# Fitting a minibinder to a charged surface on chloramphenicol 3-O phosphotransferase

This site on chloramphenicol 3-O phosphotransferase, from Pseudomonadota, mixes charged side chains with nonpolar ones across helices and loops. A binder has to cover the greasy surface while compensating any polar group it takes out of water.

Target sequence: MADLTEIAIVLHGPTSAGKSSLANALQDGSDVPMFHISLDAFVEMSRRRDMRSGEELNQALALHHLNLQSTLKRVAASHFGIVLDLVLRDTSALEACISALAPRRTYVIGVGCPLDVLEERERSRPDRGEGMARSQFGHPAYSRPYSMRLDTSTCSPEEGAQRIRSFINAQTE

Starting 78-residue minibinder: PPEKAKEYMKKLRELAQKVVDAANKNFNDPSKQKEFNKAYDEFVEIMEKLELYEDYPEVKELLEELNRLAWEFSKYLA

Modelled complex:
């Protein structure tokens, strides 16, 4: 069995792909308490409508990224499990998060589903704008080499979490 | 709401779409980040003018909707 204090699981993929549900299922199945960390949790500490320019918005986002990285570093030094939930299209920002998790071994999981499924999920959610999934689909950031890929249209969150755990256990034995 | 507020509401919807379109471009290119900042600044300019009419419920509701939409896209810039 993989030592959850020695690894970190990174769920990477477009919005509405089911990353949060997978993270919750990984927490449910974990033998140790696991932190579900996301950039969204940090971004919610500020309000877009208060930002007076694109430059000021970018400054706030940069602080959110730095705070995320600092949090990852601190939790990675703990005894807790980690699942990190990211949309991130910027490769350098993703690598900074992975670096912040050192020396834990990271498993970066590509999480997606067919475009028509993403669009259906998007339409059924009152807090999502239309067209976001289509704009992200096929973006080069999601073509990177992953430890594994998971199509959330083919399984429940619980089944997906089990596939991830099985994959990681196979890599450590 | 007054006719001038209706004009700003229409323009703000158009600018929100420009912000969304700009937010979906590749930000590894500094010129695309500049394009986003320009679209965002234009959106903010009209939003500030429309805020003078915020006592009208239709205006307040639109401001909240468009701010939320633009923010949702912008949080994926990195």
């Amino acid at each position: 069995m993989a030592d959850l204090t020695e690894i970190a699981i990174v769920l990477h993929g477009p919005t509405s792909a089911g990353k949060s549900s997978l993270a919750n299922a990984l927490q449910d199945g974990s033998d140790v308490p696991m932190f579900h960390i996301s950039l969204d949790a940090f971004v919610e500490m500020s309000r877009r409508r208060d930002m007076r320019s694109g430059e000021e918005l970018n400054q706030a986002l940069a602080l959110h990224h730095l705070n995320l990285q600092s949090t990852l570093k601190r939790v990675a030094a703990s005894h807790f499990g980690i699942v990190l939930d990211l949309v991130l299209r910027d490769t350098s920002a993703l690598e900074a998060c992975i670096s912040a998790l050192a020396p834990r071994r990271t498993y970066v999981i590509g999480v997606g589903c067919p475009l028509d499924v993403l669009e259906e999920r998007e339409r059924s959610r009152p807090d999502r704008g239309e067209g976001m999934a289509r704009s992200q689909f096929g973006h080069p950031a999601y073509s990177r080499p992953y430890s594994m890929r998971l199509d959330t249209s083919t399984c429940s969150p619980e089944e997906g979490a089990q596939r991830i755990r099985s994959f990681i256990n196979a890599q450590t034995e | 709401p007054p006719e001038k507020a209706k004009e700003y509401m229409k323009k703000l919807r158009e600018l929100a779409q420009k912000v969304v379109d700009a937010a979906n471009k590749n930000f590894n290119d500094p010129s695309k980040q500049k394009e986003f900042n320009k679209a965002y600044d234009e959106f903010v300019e009209i939003m500030e003018k429309l805020e003078l009419y915020e006592d009208y419920p239709e205006v307040k509701e639109l401001l909240e909707e468009l701010n939320r939409l633009a923010w949702e896209f912008s949080k994926y810039l990195a």

All structures and outcomes here come from computation rather than measurement. Each variant is made from, and compared with, the working design, meaning the best so far. Mutations always refer to the binder.

## The binder's helices and C-terminus

Y40F removes a hydroxyl from helix 2. The starting design cannot be placed reliably on the target, so the tyrosine's partners are unknown. The predicted binding outlook is negative. The variant has no dependable placement either, leaving no contacts to explain the result.

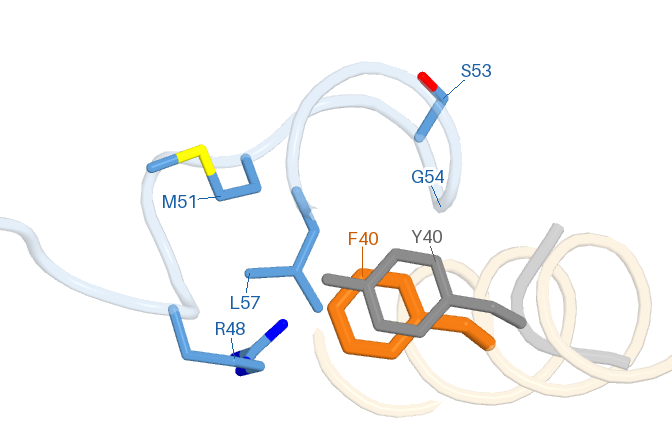
Y40F, with the old side chain gray, the new one orange, and target R48, M51, S53, G54 and L57 blue. Only one of the repeated predictions is pictured each time, with dashes for its possible hydrogen bonds; the description keeps to bonds found in a majority of the models.

Y40W and W71Y exchange aromatic types between helices 2 and 3, again with no known contacts beforehand. Edited this way, the binder is expected to bind less strongly. Its pose stays uncertain, and neither mutation can be singled out.

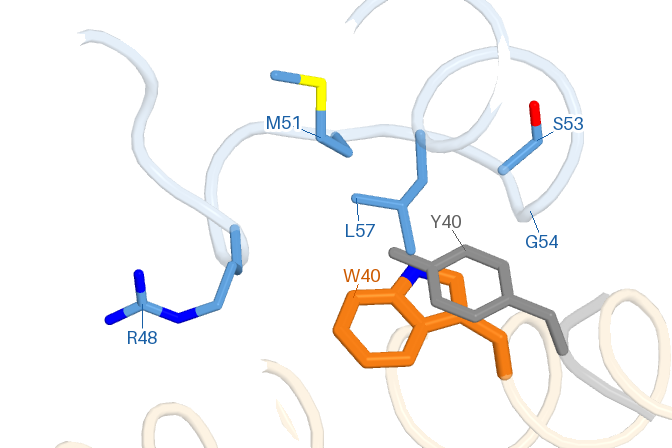
Y40W beside target R48, M51, S53, G54 and L57.

F73M replaces a ring in helix 3 of the same unplaced design, while A78D adds an acidic side chain at the C-terminus. Honestly, this mutant looks like a step backward in the prediction. There is still no trustworthy interface to interpret.

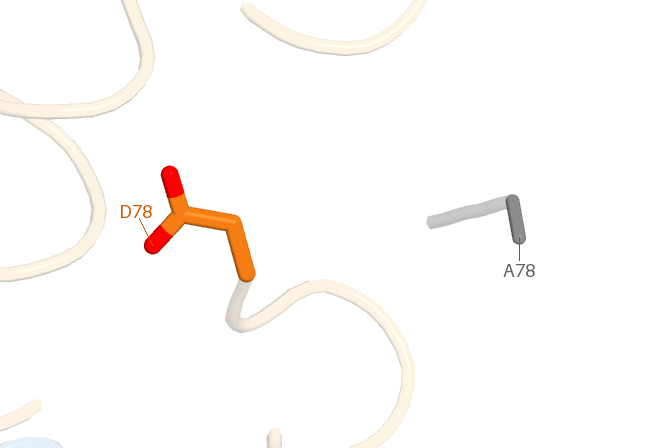
A78D, with the old binder laid onto the new pose and no target residue near enough to draw.

N28A trims an amide of unknown contacts from helix 1. The binder with N28A is predicted to far outbind the start, and it becomes the working design. It now has a defined pose, yet the alanine only grazes target H139. That hardly explains the gain; replacing asparagine, a poor helix former, may instead steady the helix.

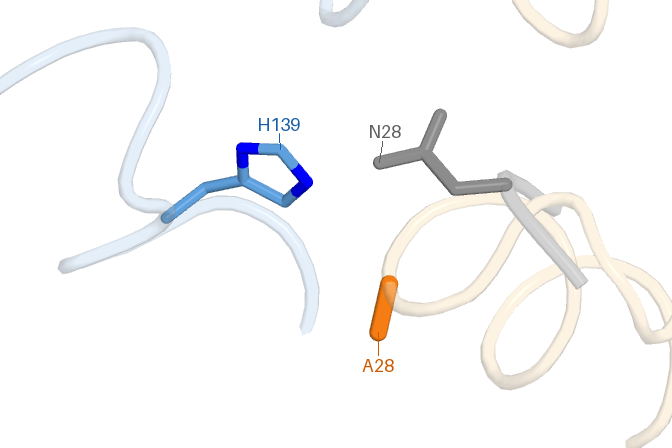
N28A near target H139, with the old binder laid onto the new pose.

Q33K changes a helix 2 glutamine that hydrogen-bonds to target N58, and F73N removes a ring lying against target G129, E130 and M132. The computed outlook is positive, and both mutations are kept. K33 rests against N58 and N73 against M132, while binder N24 trades a hydrogen bond to target S135 for one to the E130 backbone. The binder may settle better along this loop, though the credit cannot be divided.

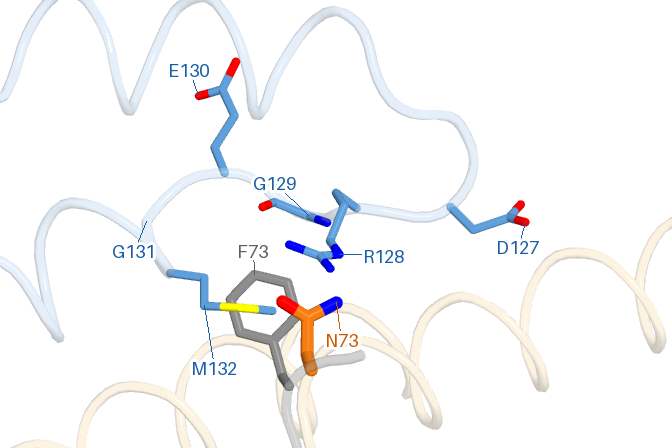
F73N against target residues D127 through M132.

R68N shortens an arginine touching target D127, and Y76K replaces a tail tyrosine that contacts target V87 and hydrogen-bonds to D40. With these changes, the binder is expected to bind far less strongly. N68 scarcely reaches the target, although binder K76 and K75 form salt bridges with target D40 and E44, respectively. The new ion pairs apparently cannot repay the lost packing.

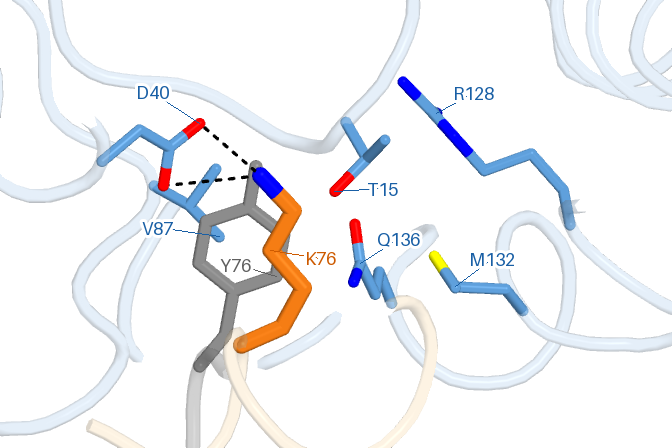
Y76K among target T15, D40, V87 and M132.

A78G removes the terminal methyl side chain that sits against target L61 and H65. In the model, this looks like a large step backward. The binder no longer has a reliable pose, perhaps because glycine both gives up a nonpolar contact and loosens the tail.

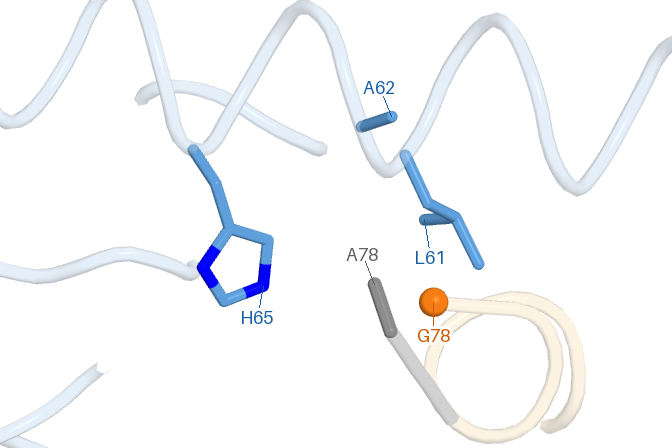
A78G near target L61, A62 and H65, with the variant laid onto the earlier design's pose.

## Around target R48, R49 and R52

M47E replaces a helix 2 methionine that only brushes target R49 and R52, while A70I enlarges a helix 3 residue touching target R48. This binder is predicted to outbind the working design, and both mutations carry forward. E47 forms salt bridges with R48 and R49, I70 stays against R48, and binder W71 gains contact with target M51 and L57. Charge pairing and fuller packing are both plausible contributors.

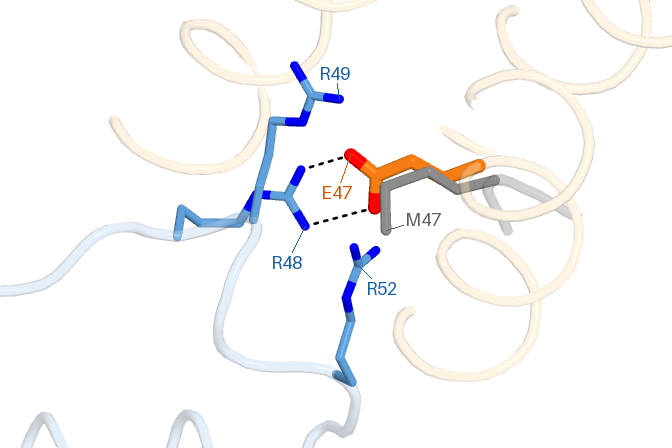
M47E facing target R48, R49 and R52.

## The end of binder helix 1

F27I removes a ring nestled among target V87, R89, Q136 and H139, and K75A removes a tail lysine paired with target D40. The predicted outlook is negative. I27 retains only R89, while A75 still touches target V43 but cannot form the salt bridge. Either loss could matter.

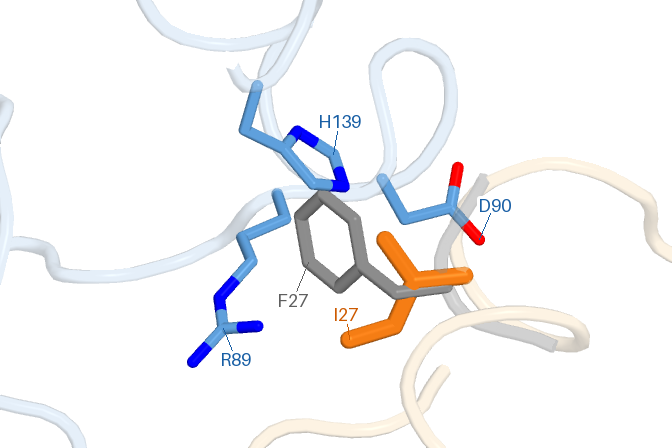
F27I near target R89, D90 and H139, with the old binder laid onto the new pose.

A28E puts an acid where alanine lightly touches target S135 and H139. So edited, the binder is expected to bind about as strongly, and alanine stays. E28 leans on S135. Both residues favor helices more than asparagine does, consistent with this position mainly supporting the fold.

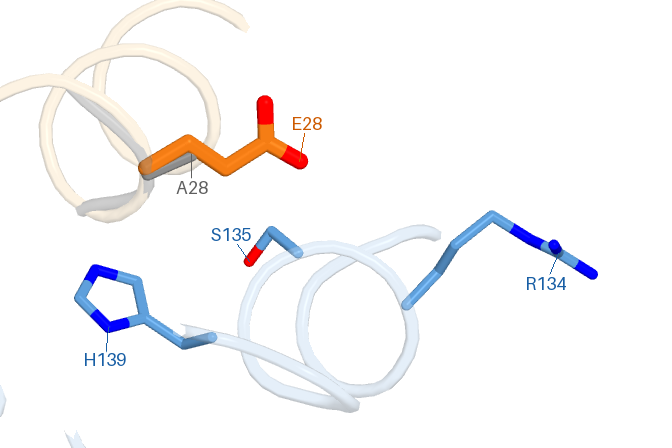
A28E beside target R134, S135 and H139.

## Binder helices 2 and 3 and the tail

Y40N and V44E alter the middle of helix 2. In the working design, Y40 lies against target R48, S53, G54 and L57 and hydrogen-bonds to R48 and the M51 backbone; V44 touches target R52. Honestly, the modelled mutant looks like a major setback. N40 keeps only G54 and a hydrogen bond to R48, while E44 pairs with R48 and contacts S53. Losing tyrosine's combination of ring and hydroxyl would fit the earlier phenylalanine and tryptophan results, but V44E may share the blame.

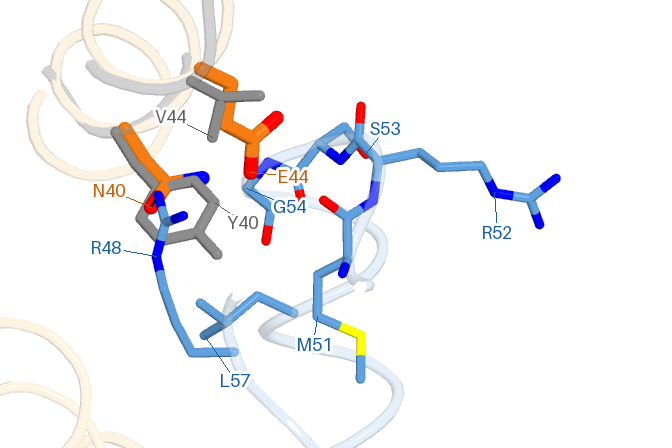
Y40N and V44E among target R48, M51, R52, S53, G54 and L57.

E48D shortens an acid paired with target R52, and N67D charges an amide that hydrogen-bonds to target R48 and touches R49. This binder roughly matches the working design in predicted binding and is not kept. D48 still pairs with R52 and D67 gains a salt bridge to R48, but binder E47 and E51 each lose one. The ion pairs seem to be redistributed without net benefit.

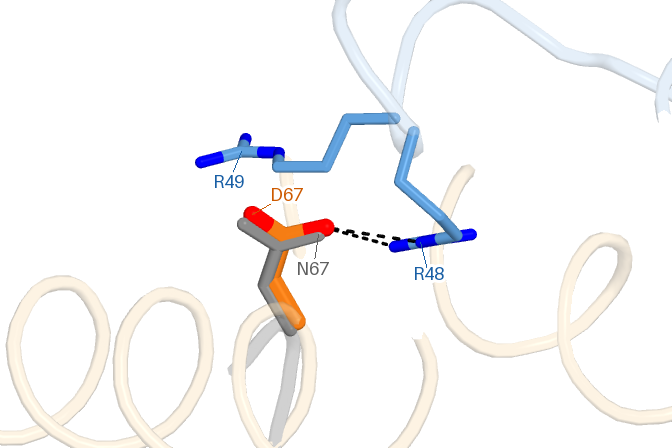
N67D beside target R48 and R49.

A78I enlarges the terminal alanine, which now rests on target L61. The computed outlook is neutral, so alanine remains. Isoleucine contacts target A62 and H65 instead, and its backbone hydrogen-bonds to R89. Taken with glycine, this suggests that a nonpolar side chain helps here but extra bulk adds little.

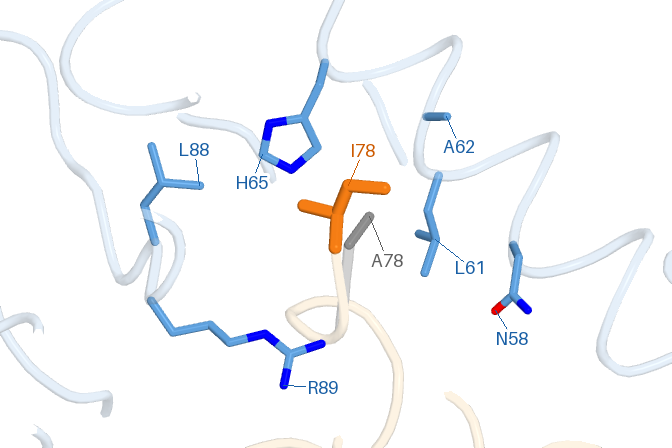
A78I near target L61, A62, H65 and R89.

E51R reverses a charge paired with target R49 and R52, while N67S shortens the amide contacting target R48 and R49. With both mutations, the binder is expected to bind about as strongly, and the working design stands. R51 sits close to the like charges of R48 and R49 but hydrogen-bonds to the R49 backbone, and S67 preserves the bond to R48. The contacts do not fully explain this tolerance; solvent may screen the charges.

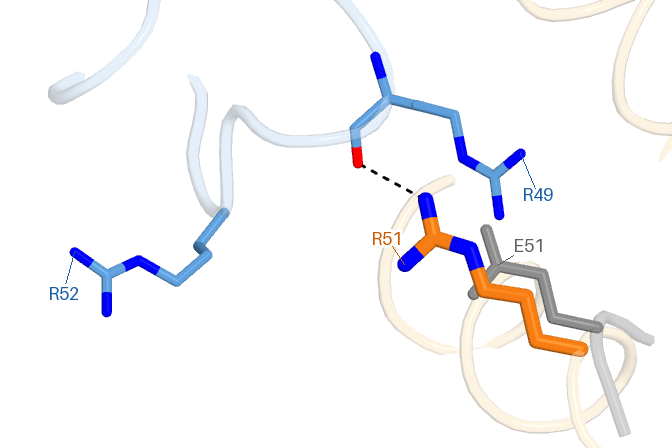
E51R facing target R49 and R52.

## Between target R89 and Q136

F27Y adds a hydroxyl to the ring contacting target V87, R89, Q136 and H139. In the prediction, this mutant looks like a step backward. Y27 keeps its backbone hydrogen bonds but packs only against R89, and binder N24 and N26 each lose a hydrogen bond. The hydroxyl may keep the ring from seating as before.

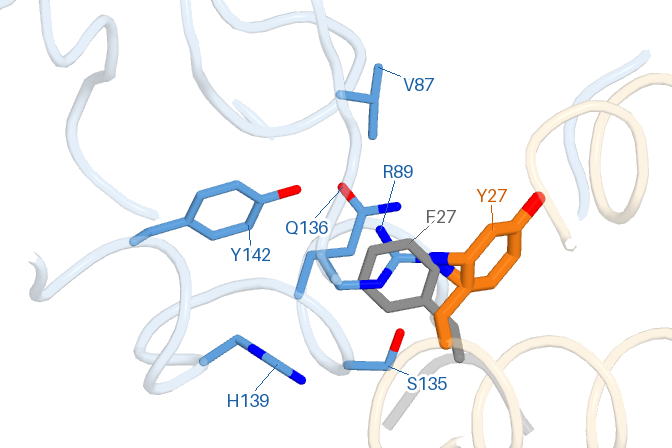
F27Y among target V87, R89, Q136, H139 and Y142.

F27R replaces that same ring, and N37G removes a helix 2 amide that touches target G54 and hydrogen-bonds to N58. This binder is predicted to roughly match the working design, which is retained. Despite the nearby positive charge, R27 lies along target R89, M132 and Q136 and hydrogen-bonds to S135; G37 hardly touches G54. Arginine's flexible chain may substitute for the ring by reaching Q136, which isoleucine and tyrosine miss, though its effect is not isolated.

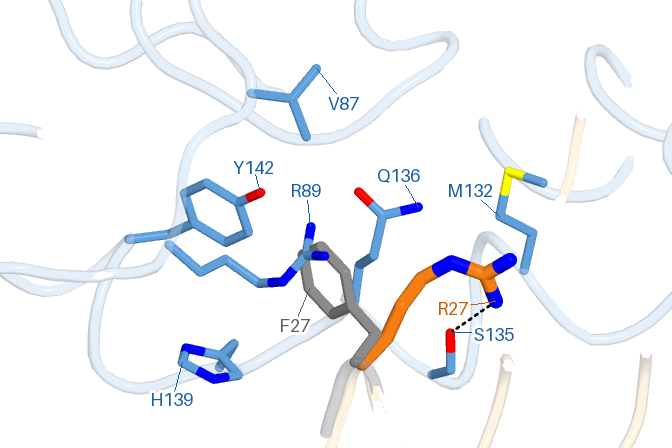
F27R among target R89, M132, S135 and Q136.

## The whole interface

The best design carries N28A, Q33K, M47E, A70I and F73N. It ranks far above the start in predicted binding, with a confidently modelled interface.

Final sequence: PPEKAKEYMKKLRELAQKVVDAANKNFADPSKKKEFNKAYDEFVEIEEKLELYEDYPEVKELLEELNRLIWENSKYLA

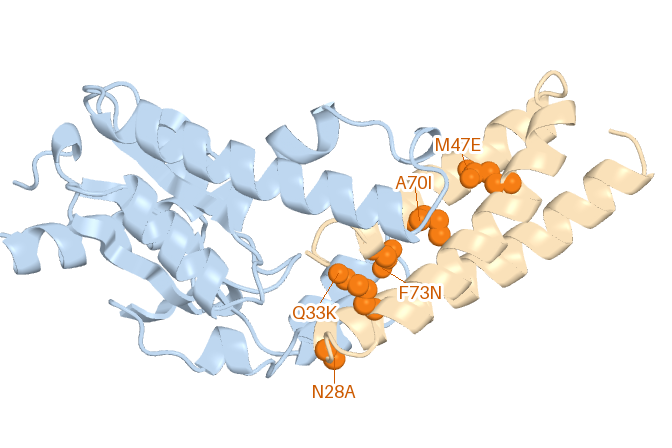
The final complex, with the target pale blue, the binder pale orange, and side chains that differ from the start as orange spheres.

The predictions favor aromatic packing bordered by polar contacts. Binder Y40 supplies both a ring and hydrogen bonds, while F27 reaches from target V87 to Q136 and H139. Binder W71 and Y76 also pack against the target, and K75 pairs with target D40, although none of these three is tested alone. Acids on helix 2, including E47, complement the target's arginines, but individual salt bridges appear negotiable. Position 28 does well with a helix former, and position 78 with alanine or isoleucine.

The models argue against asparagine at 28, glycine at 78, tyrosine at 27 and replacing Y40. They also disfavor the paired changes that give up aromatic packing, even where a new salt bridge forms, with the exception of F27R alongside N37G.